# Designing a minibinder for RNA polymerase subunit sigma-24

The target was RNA polymerase subunit sigma-24 from Flavihumibacter.

Target sequence: MNGVTDTYCLHSDKELENEFESLFKTHNQSVYLLALKVTKSHQQACDIMQDVFVKLWEMHPQWGEIRNFEAWLHRVTRNRLIDFLRKTAADHRLQDKLWNSMEQQDYSADSALDLKDSTAKLQLIVDKLPPQRRLVYQLSRDKGLSYTEIADELSISRHTVKNQLSHALRFLQKKLSLE

Starting binder: SKRSKRLLFRIVRRIVLFLFDVFFIKMVSSGSGDDDAYDAFMEMFDEFAGNDDEVEEKFDRARGGSSGGPADLLLYFFDAYEDQMDRFRERFRR

Computed backbone of the complex, before any changes:
Amino acid sequence: MNGVTDTYCLHSDKELENEFESLFKTHNQSVYLLALKVTKSHQQACDIMQDVFVKLWEMHPQWGEIRNFEAWLHRVTRNRLIDFLRKTAADHRLQDKLWNSMEQQDYSADSALDLKDSTAKLQLIVDKLPPQRRLVYQLSRDKGLSYTEIADELSISRHTVKNQLSHALRFLQKKLSLE
Amino acid sequence: SKRSKRLLFRIVRRIVLFLFDVFFIKMVSSGSGDDDAYDAFMEMFDEFAGNDDEVEEKFDRARGGSSGGPADLLLYFFDAYEDQMDRFRERFRR
Repeated sequence: MNGVTDTYCLHSDKELENEFESLFKTHNQSVYLLALKVTKSHQQACDIMQDVFVKLWEMHPQWGEIRNFEAWLHRVTRNRLIDFLRKTAADHRLQDKLWNSMEQQDYSADSALDLKDSTAKLQLIVDKLPPQRRLVYQLSRDKGLSYTEIADELSISRHTVKNQLSHALRFLQKKLSLE
Repeated sequence: SKRSKRLLFRIVRRIVLFLFDVFFIKMVSSGSGDDDAYDAFMEMFDEFAGNDDEVEEKFDRARGGSSGGPADLLLYFFDAYEDQMDRFRERFRR
């Protein structure tokens, strides 16, 4: 890249505002959905999304060096989520490891839009599960409970929890593949 | 504390299961898996995600027992996730 001095010349204030708006419109939902999935809070997901896009704006002198804005935004979002988790952990080694592991996941712009549509479809299909199976699935995915914790909560065996989750995933597989 | 450790386990599990779900959605939505691939993925997923309160004990044992803090747990889960994905890729490579 031979354009370090050209970064500021390529972006007038009007051009910067237009490019930021385009990046926001393209990527805001993927950032929000990832933050919502982890935090389980609309307010916290909105705060993280705002922090991510404020950082994007602050980095505008380096936009010419960003080869993939989707990947960059995903990394920044992951870092904010690691900071969220860090409130319960004080180990910087974890922060570096978590970043490296999450960076290996492909969250391209196309994947982010597909993720939102697929997540909405998934929720509609989950709503069609039988009541006990749906509750087991939701305790696993929304509350992060282990098999033992779910078994205790619902007064069923771990074997039954495992079977309910397996059947739920099979049902999701079949319903999603009909498309 | 023990309560704080449990909450961290639940948060980490949600993140790791989210990553599994993203992969699952991409696999099913692309239509690229056959029944054997879906069965292998479900078996792999169950082995990892079904790791319940035993995960805490296994984690403590693997790390030598003295530093079983939340940070080491997250590293354990991410390593296990990458191991499961490597095994899945190995099983279905031609």

All structures and outcomes here came from computational predictions evaluated at the interface, and none was measured.

## Helix 1 and the surface around target R141

The starting binder was the first template, the design on which mutations were made. Step 1 introduced L17->N in helix 1, where leucine rested against target R141. The ranking was about the same, and the template was kept. Asparagine preserved the contact and hydrogen-bonded to target R141 and the S140 backbone, but binder D21 lost its packing against that arginine. Gains and losses may have cancelled.

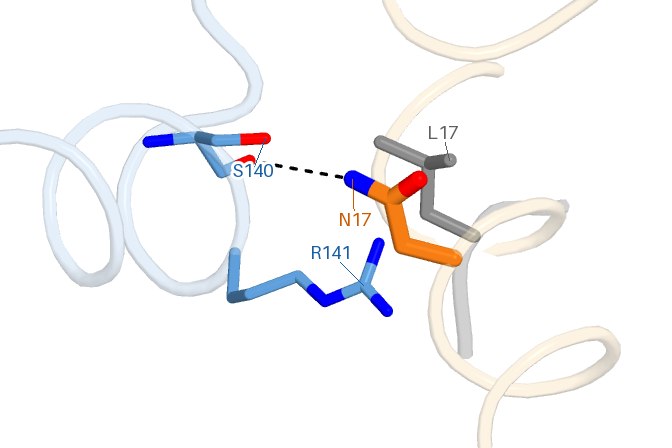
L17->N beside target S140 and R141, with the old binder overlaid on the new pose, the old side chain gray, the new one orange and target residues blue. Only one of the repeated predictions is pictured each time, with dashes for its possible hydrogen bonds; the text goes by what most predictions agree on, which may be fewer bonds.

Step 2 combined L17->I, V28->I, M42->A and D52->P. On the target, these positions had touched R141, the Q173/L176/S177 patch, L169 and S146, respectively. The variant ranked far lower and was dropped. Its placement was uncertain, so contacts could not explain the result, though alanine may have left a gap and proline may have disturbed helix 3.

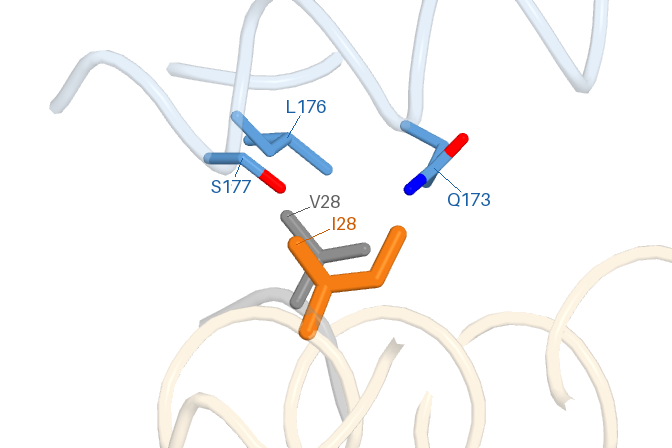
V28->I with target Q173, L176 and S177.

Step 3 made L8->T, R10->E, F18->Y and D46->L. Binder L8 had no regular partner, R10 and D46 formed salt bridges with target E149 and K162, and F18 lay against target L34 and K37. The predicted effect was negative, and the template stayed. No reliable binding mode emerged. Placing glutamate near target E149 was one plausible cost among several.

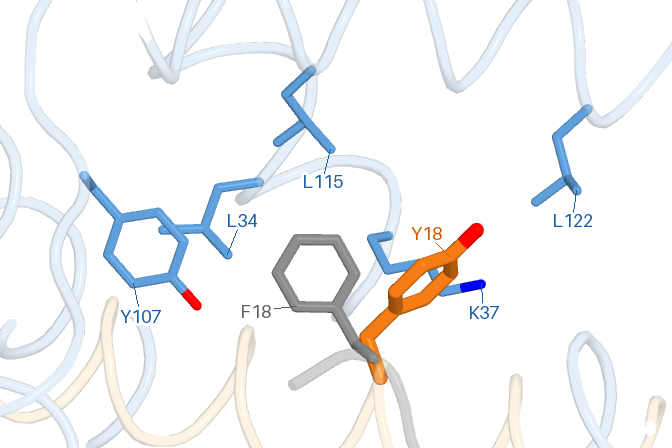
F18->Y overlaid on the template's pose, with target L34, K37, Y107, L115 and L122.

In step 4, F24->P and I25->V replaced a ring that met target Q173 and a side chain that grazed target L115, S118, T119 and L122. The pair was computed to be highly unfavorable and was discarded. The complex could not be modelled with confidence. Proline lacks a backbone amide hydrogen and may have broken helix 1, although it was not tested alone.

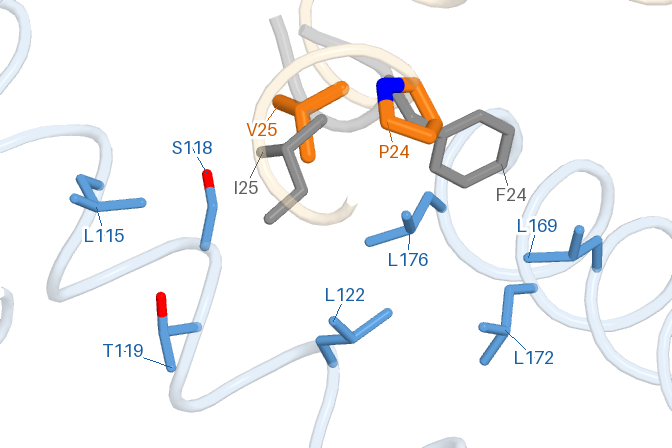
F24->P and I25->V overlaid on the template's pose, with target residues including L115, L122, L169 and L176.

## The target stretch from G144 to E149

Step 5 tried D52->T in helix 3, where aspartate leaned on target S146. The predicted effect was neutral, so aspartate remained. In a shifted pose, threonine only brushed that serine, while binder R13 gained packing with target G144. The negative charge seemed dispensable.

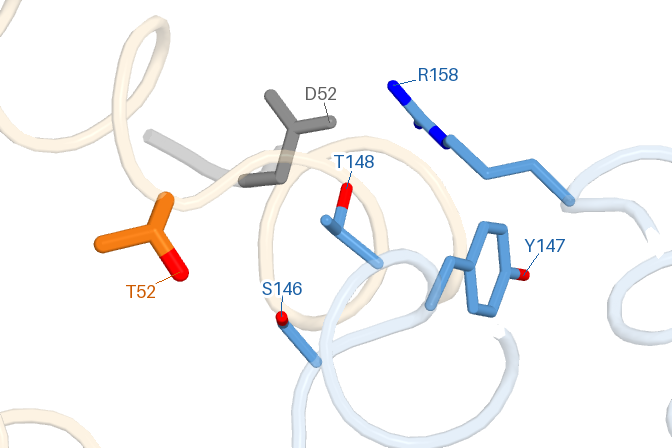
D52->T with target S146, Y147, T148 and R158.

Step 6 made R10->K. The arginine had lain along target G144 and L145 and formed a salt bridge with E149. The variant was expected to be a weaker binder and was not kept. Its contacts were uncertain, but the result suggested that positive charge alone was insufficient: arginine's longer reach and flat guanidinium group may have mattered.

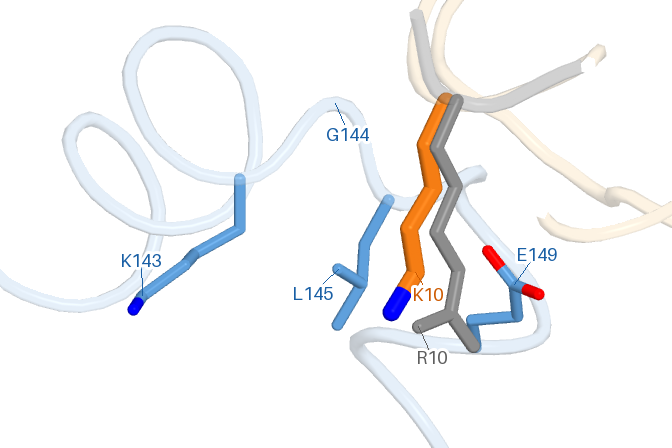
R10->K overlaid on the template's pose, with target K143, G144, L145 and E149.

Step 7 changed the same arginine through R10->L, together with G50->Q, D72->W and E82->Q. The backbone of binder G50 had hydrogen-bonded to target R158, while D72 and E82 had no consistent partners. This set ranked lower, leaving the template in place. No dependable pose was found. Leucine could not form the salt bridge with target E149, but the other mutations may also have contributed.

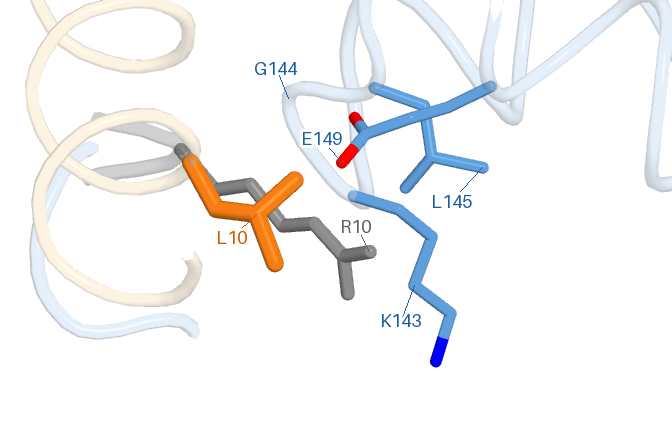
R10->L overlaid on the template's pose, with target K143, G144, L145 and E149.

## Along binder helices 1, 2 and 4

Step 8 introduced I11->Q at a helix 1 position with no persistent target contact. The mutation was predicted to stabilize the complex greatly, and the variant became the template. The pose shifted, and glutamine hydrogen-bonded to target K40 and settled against W99. Binder V12 and I15 also reached that tryptophan. An amide able to pair with a polar neighbor while lying against a ring probably favored this arrangement.

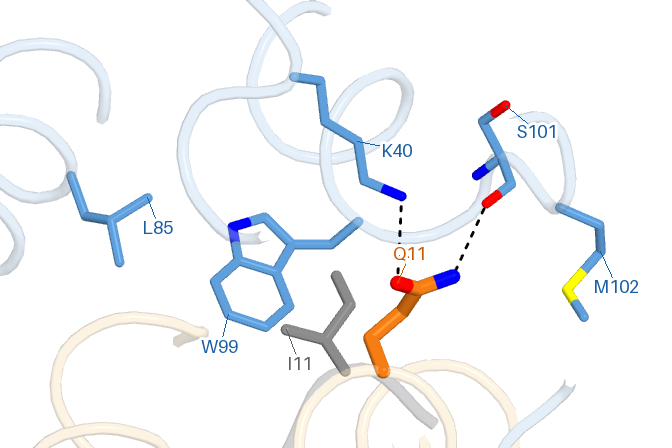
I11->Q with target K40, L85, W99, S101 and M102.

Step 9 combined Y38->F, G68->Q and L75->D. Binder Y38 had touched target L169, R170 and Q173 and hydrogen-bonded to the backbones of S166 and R170. Binder L75 touched target I82, and loop residue G68 had no regular partner. The set was computed to be favorable and was carried forward. Phenylalanine kept the ring's packing, and binder Q68 remained unengaged. Aspartate stayed against target I82, formed salt bridges with R78 and R86, and bonded to R78 through its backbone. Matching this basic patch was a likely benefit, though no variant isolated it.

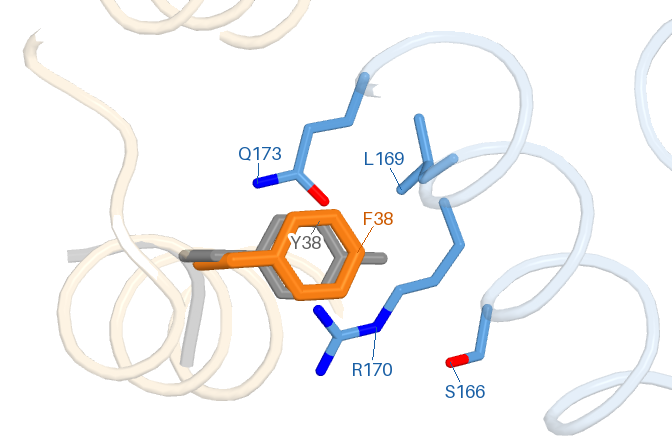
Y38->F with target S166, L169, R170 and Q173.

Step 10 made Q11->F, V28->A and D52->I. Binder Q11 now touched target W99 and M102 and bonded to the S101 backbone. Binder V28 met target Q173, L176 and S177, while binder D52 hydrogen-bonded to target S146. The predicted effect was strongly negative, and the set was dropped. The binder moved: phenylalanine met target F20 instead, alanine lost target S177, and isoleucine found no lasting contact. Leaving the target W99 patch may have been costly.

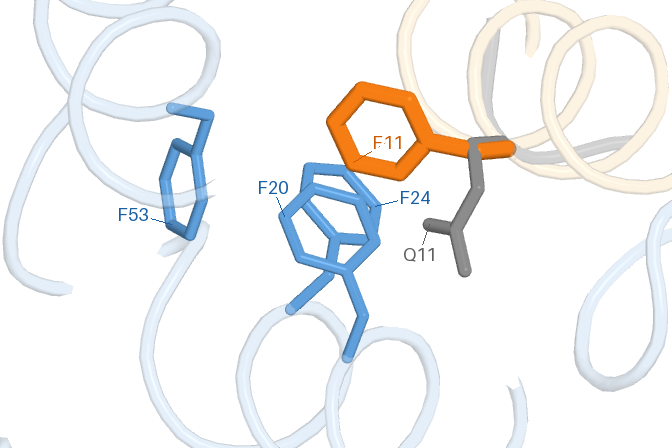
Q11->F with target F20, F24 and F53, the old binder overlaid on the new pose.

Step 11 brought V28->M, G50->T, D79->L and E82->N. Binder V28 sat by target Q173, L176 and S177, and G50 bonded to target R158. In helix 4, D79 formed a salt bridge with target R78, while E82 engaged target H74, R75 and R78. The variant was expected to be a much weaker binder and was discarded. In the altered pose, methionine kept target Q173 and L176, threonine skimmed target S146, and both mutated helix 4 positions disengaged. Removing acids opposite arginines probably contributed.

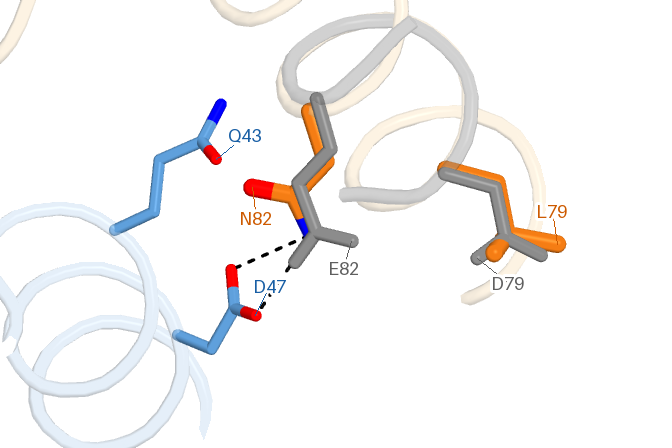
E82->N and D79->L with target Q43 and D47, the old binder overlaid on the new pose.

Step 12 joined Q11->F with F18->L and K26->Y. Binder Q11 had contacted target W99 and M102, F18 had covered target L33, L34 and K37, and K26 had formed a salt bridge with target E70. These mutations were predicted to destabilize the complex severely, and none was kept. None of the new side chains held a consistent target contact, and binder I15 lost target W99. The cost could not be assigned to a single mutation.

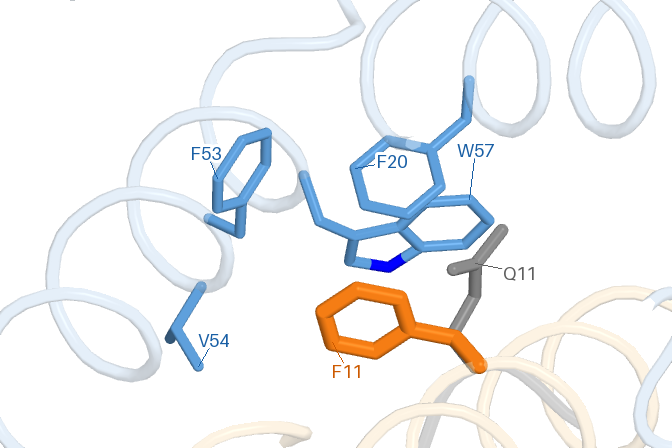
Q11->F with target F20, F53, V54 and W57, the old binder overlaid on the new pose.

## The target's G144 loop and L169 helix

Step 13 tested R14->K. Arginine had rested on target D142, K143 and G144 and bonded to the D142 backbone, close to the like charges of target K37 and K40. The ranking hardly moved, and the template was retained. Lysine kept the packing without the hydrogen bond or the close approach to those lysines, so a lost attraction may have balanced reduced repulsion.

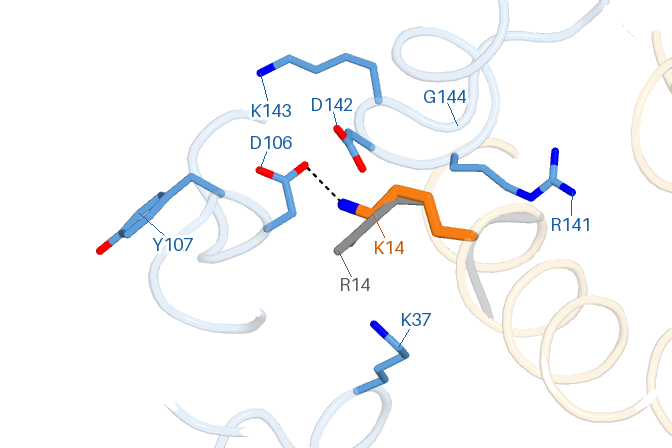
R14->K with target residues including K37, D142, K143 and G144.

Step 14 combined R10->Q, R13->N and M42->F. Both arginines had lined the loop around target L145 and formed salt bridges with E149, while methionine touched target S166 and L169. The variant ranked far lower and was set aside. Glutamine hydrogen-bonded to target E149, asparagine bonded to the target G144 backbone, and phenylalanine additionally reached target K162. Neutral amides may have been poor substitutes for the salt bridges, though the bulkier ring could also have mattered.

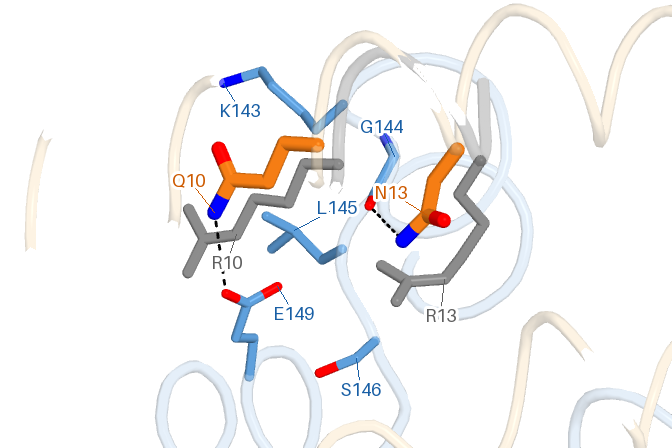
R10->Q and R13->N with target K143 through S146 and E149, the old binder overlaid on the new pose.

Step 15 made S29->N, D34->N, F38->L and L74->Y. Binder S29 and D34 had only glancing contacts with target L176 and Q173, respectively. Binder F38 lay against target L169, R170 and Q173, and binder L74 against target V38 and I82. The combination was computed to be very unfavorable and was dropped. As the pose changed, the asparagines stayed peripheral, leucine lost target Q173, and tyrosine merely grazed target Q50. Binder L8 and Q11 also lost target W99. A poorer fit at the hydrophobic positions was a possible cause.

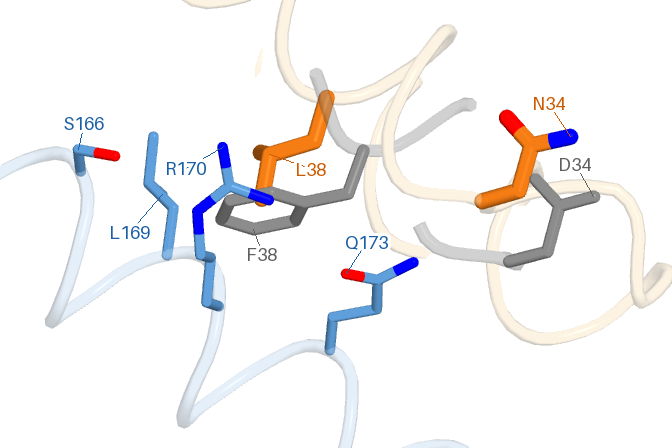
F38->L and D34->N with target S166, L169, R170 and Q173, the old binder overlaid on the new pose.

## Binder loops and neighboring helices

Step 16 placed G33->M and S67->P in binder loops. The glycine backbone had hydrogen-bonded to target Q173, and serine had no stable partner. The predicted effect was positive, and both mutations entered the template. Methionine kept the backbone bond and proline made no lasting contact, so the contacts did not explain the gain. Reduced loop flexibility was one possibility.

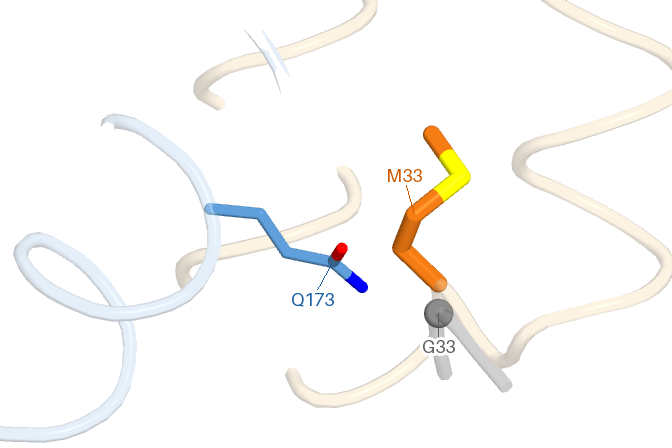
G33->M with target Q173.

Step 17 combined R14->I, V22->Q, F45->Q and A49->Q. Binder R14 had lain along target D142 through G144, near K37, and binder V22 had brushed target S30 and L115. Binder F45 touched target R141, and A49 shared a backbone hydrogen bond with target Y147. The variant was expected to be a stronger binder and became the template. Isoleucine kept the packing without a positive charge, and binder Q45 hydrogen-bonded to target R141 and Y147. Binder Q49 preserved the backbone bond, while Q22 grazed target T119. Less repulsion and the new hydrogen bonds may both have helped.

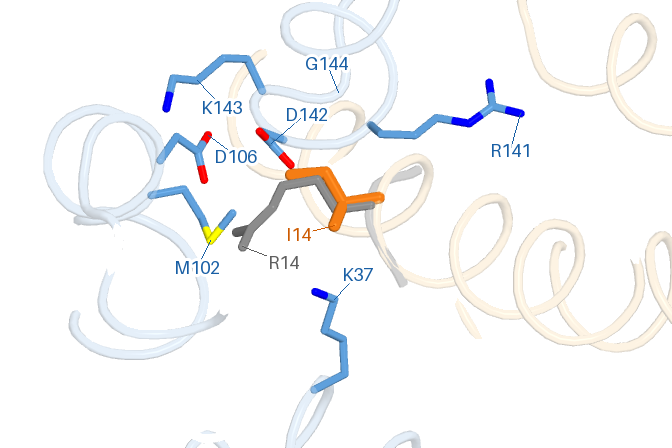
R14->I with target residues including K37, D142, K143 and G144.

Step 18 paired I15->M with R89->Q. Isoleucine had contacted target V38 and W99, while arginine skimmed target N68, E70 and A71. The variant ranked lower and was not adopted. Methionine met target L34, V38, R78 and L81, and glutamine had no regular partner. Binder positions 8, 11 and 15 all lost target W99, which may have outweighed the new contacts, including that of binder R3 with the same ring.

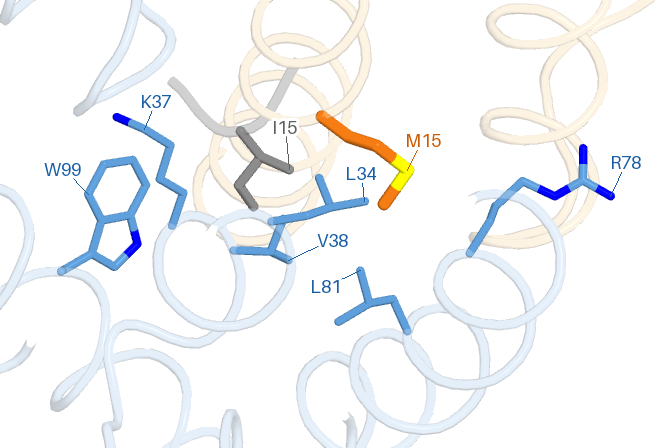
I15->M with target L34, K37, V38, R78, L81 and W99.

## The whole interface

The best design was the template from step 17, which ranked far higher than the start and had a confidently predicted interface. It carried I11->Q, R14->I, V22->Q, G33->M, Y38->F, F45->Q, A49->Q, S67->P, G68->Q and L75->D.

Final binder: SKRSKRLLFRQVRIIVLFLFDQFFIKMVSSGSMDDDAFDAFMEMQDEFQGNDDEVEEKFDRARGGSPQGPADLLDYFFDAYEDQMDRFRERFRR

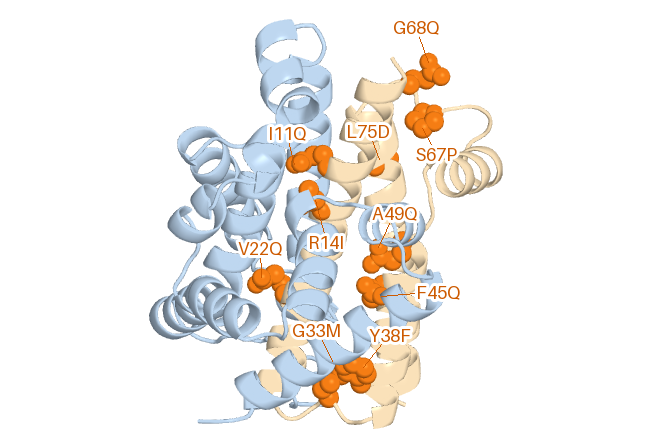
The final complex, with the target pale blue, the binder pale orange and side chains that differ from the start shown as orange spheres.

On binder helix 1, the predictions favored glutamine at position 11, the clearest single gain, with L8 and I15 joining it against target W99. They preferred arginine to lysine at position 10, opposite target E149. Position 14 appeared to need packing against target D142 through G144 more than it needed a charge.

The other preferences rested on grouped mutations or modelled contacts. Acids at binder positions 75, 79 and 82 suited the target's R75/R78 patch. Binder D21 and Q45 supplied polar partners for target R141, and binder K26 complemented target E70. Hydrophobic side chains fitted at binder F18 against target L33 and K37, at binder F24, F38 and M42 around target L169, and at binder L74 against target V38 and I82.

The predictions disfavored combinations that put proline within helix 1, placed phenylalanine at binder position 11, removed salt bridges to target E149 or R78, or drew binder L8 and Q11 away from target W99.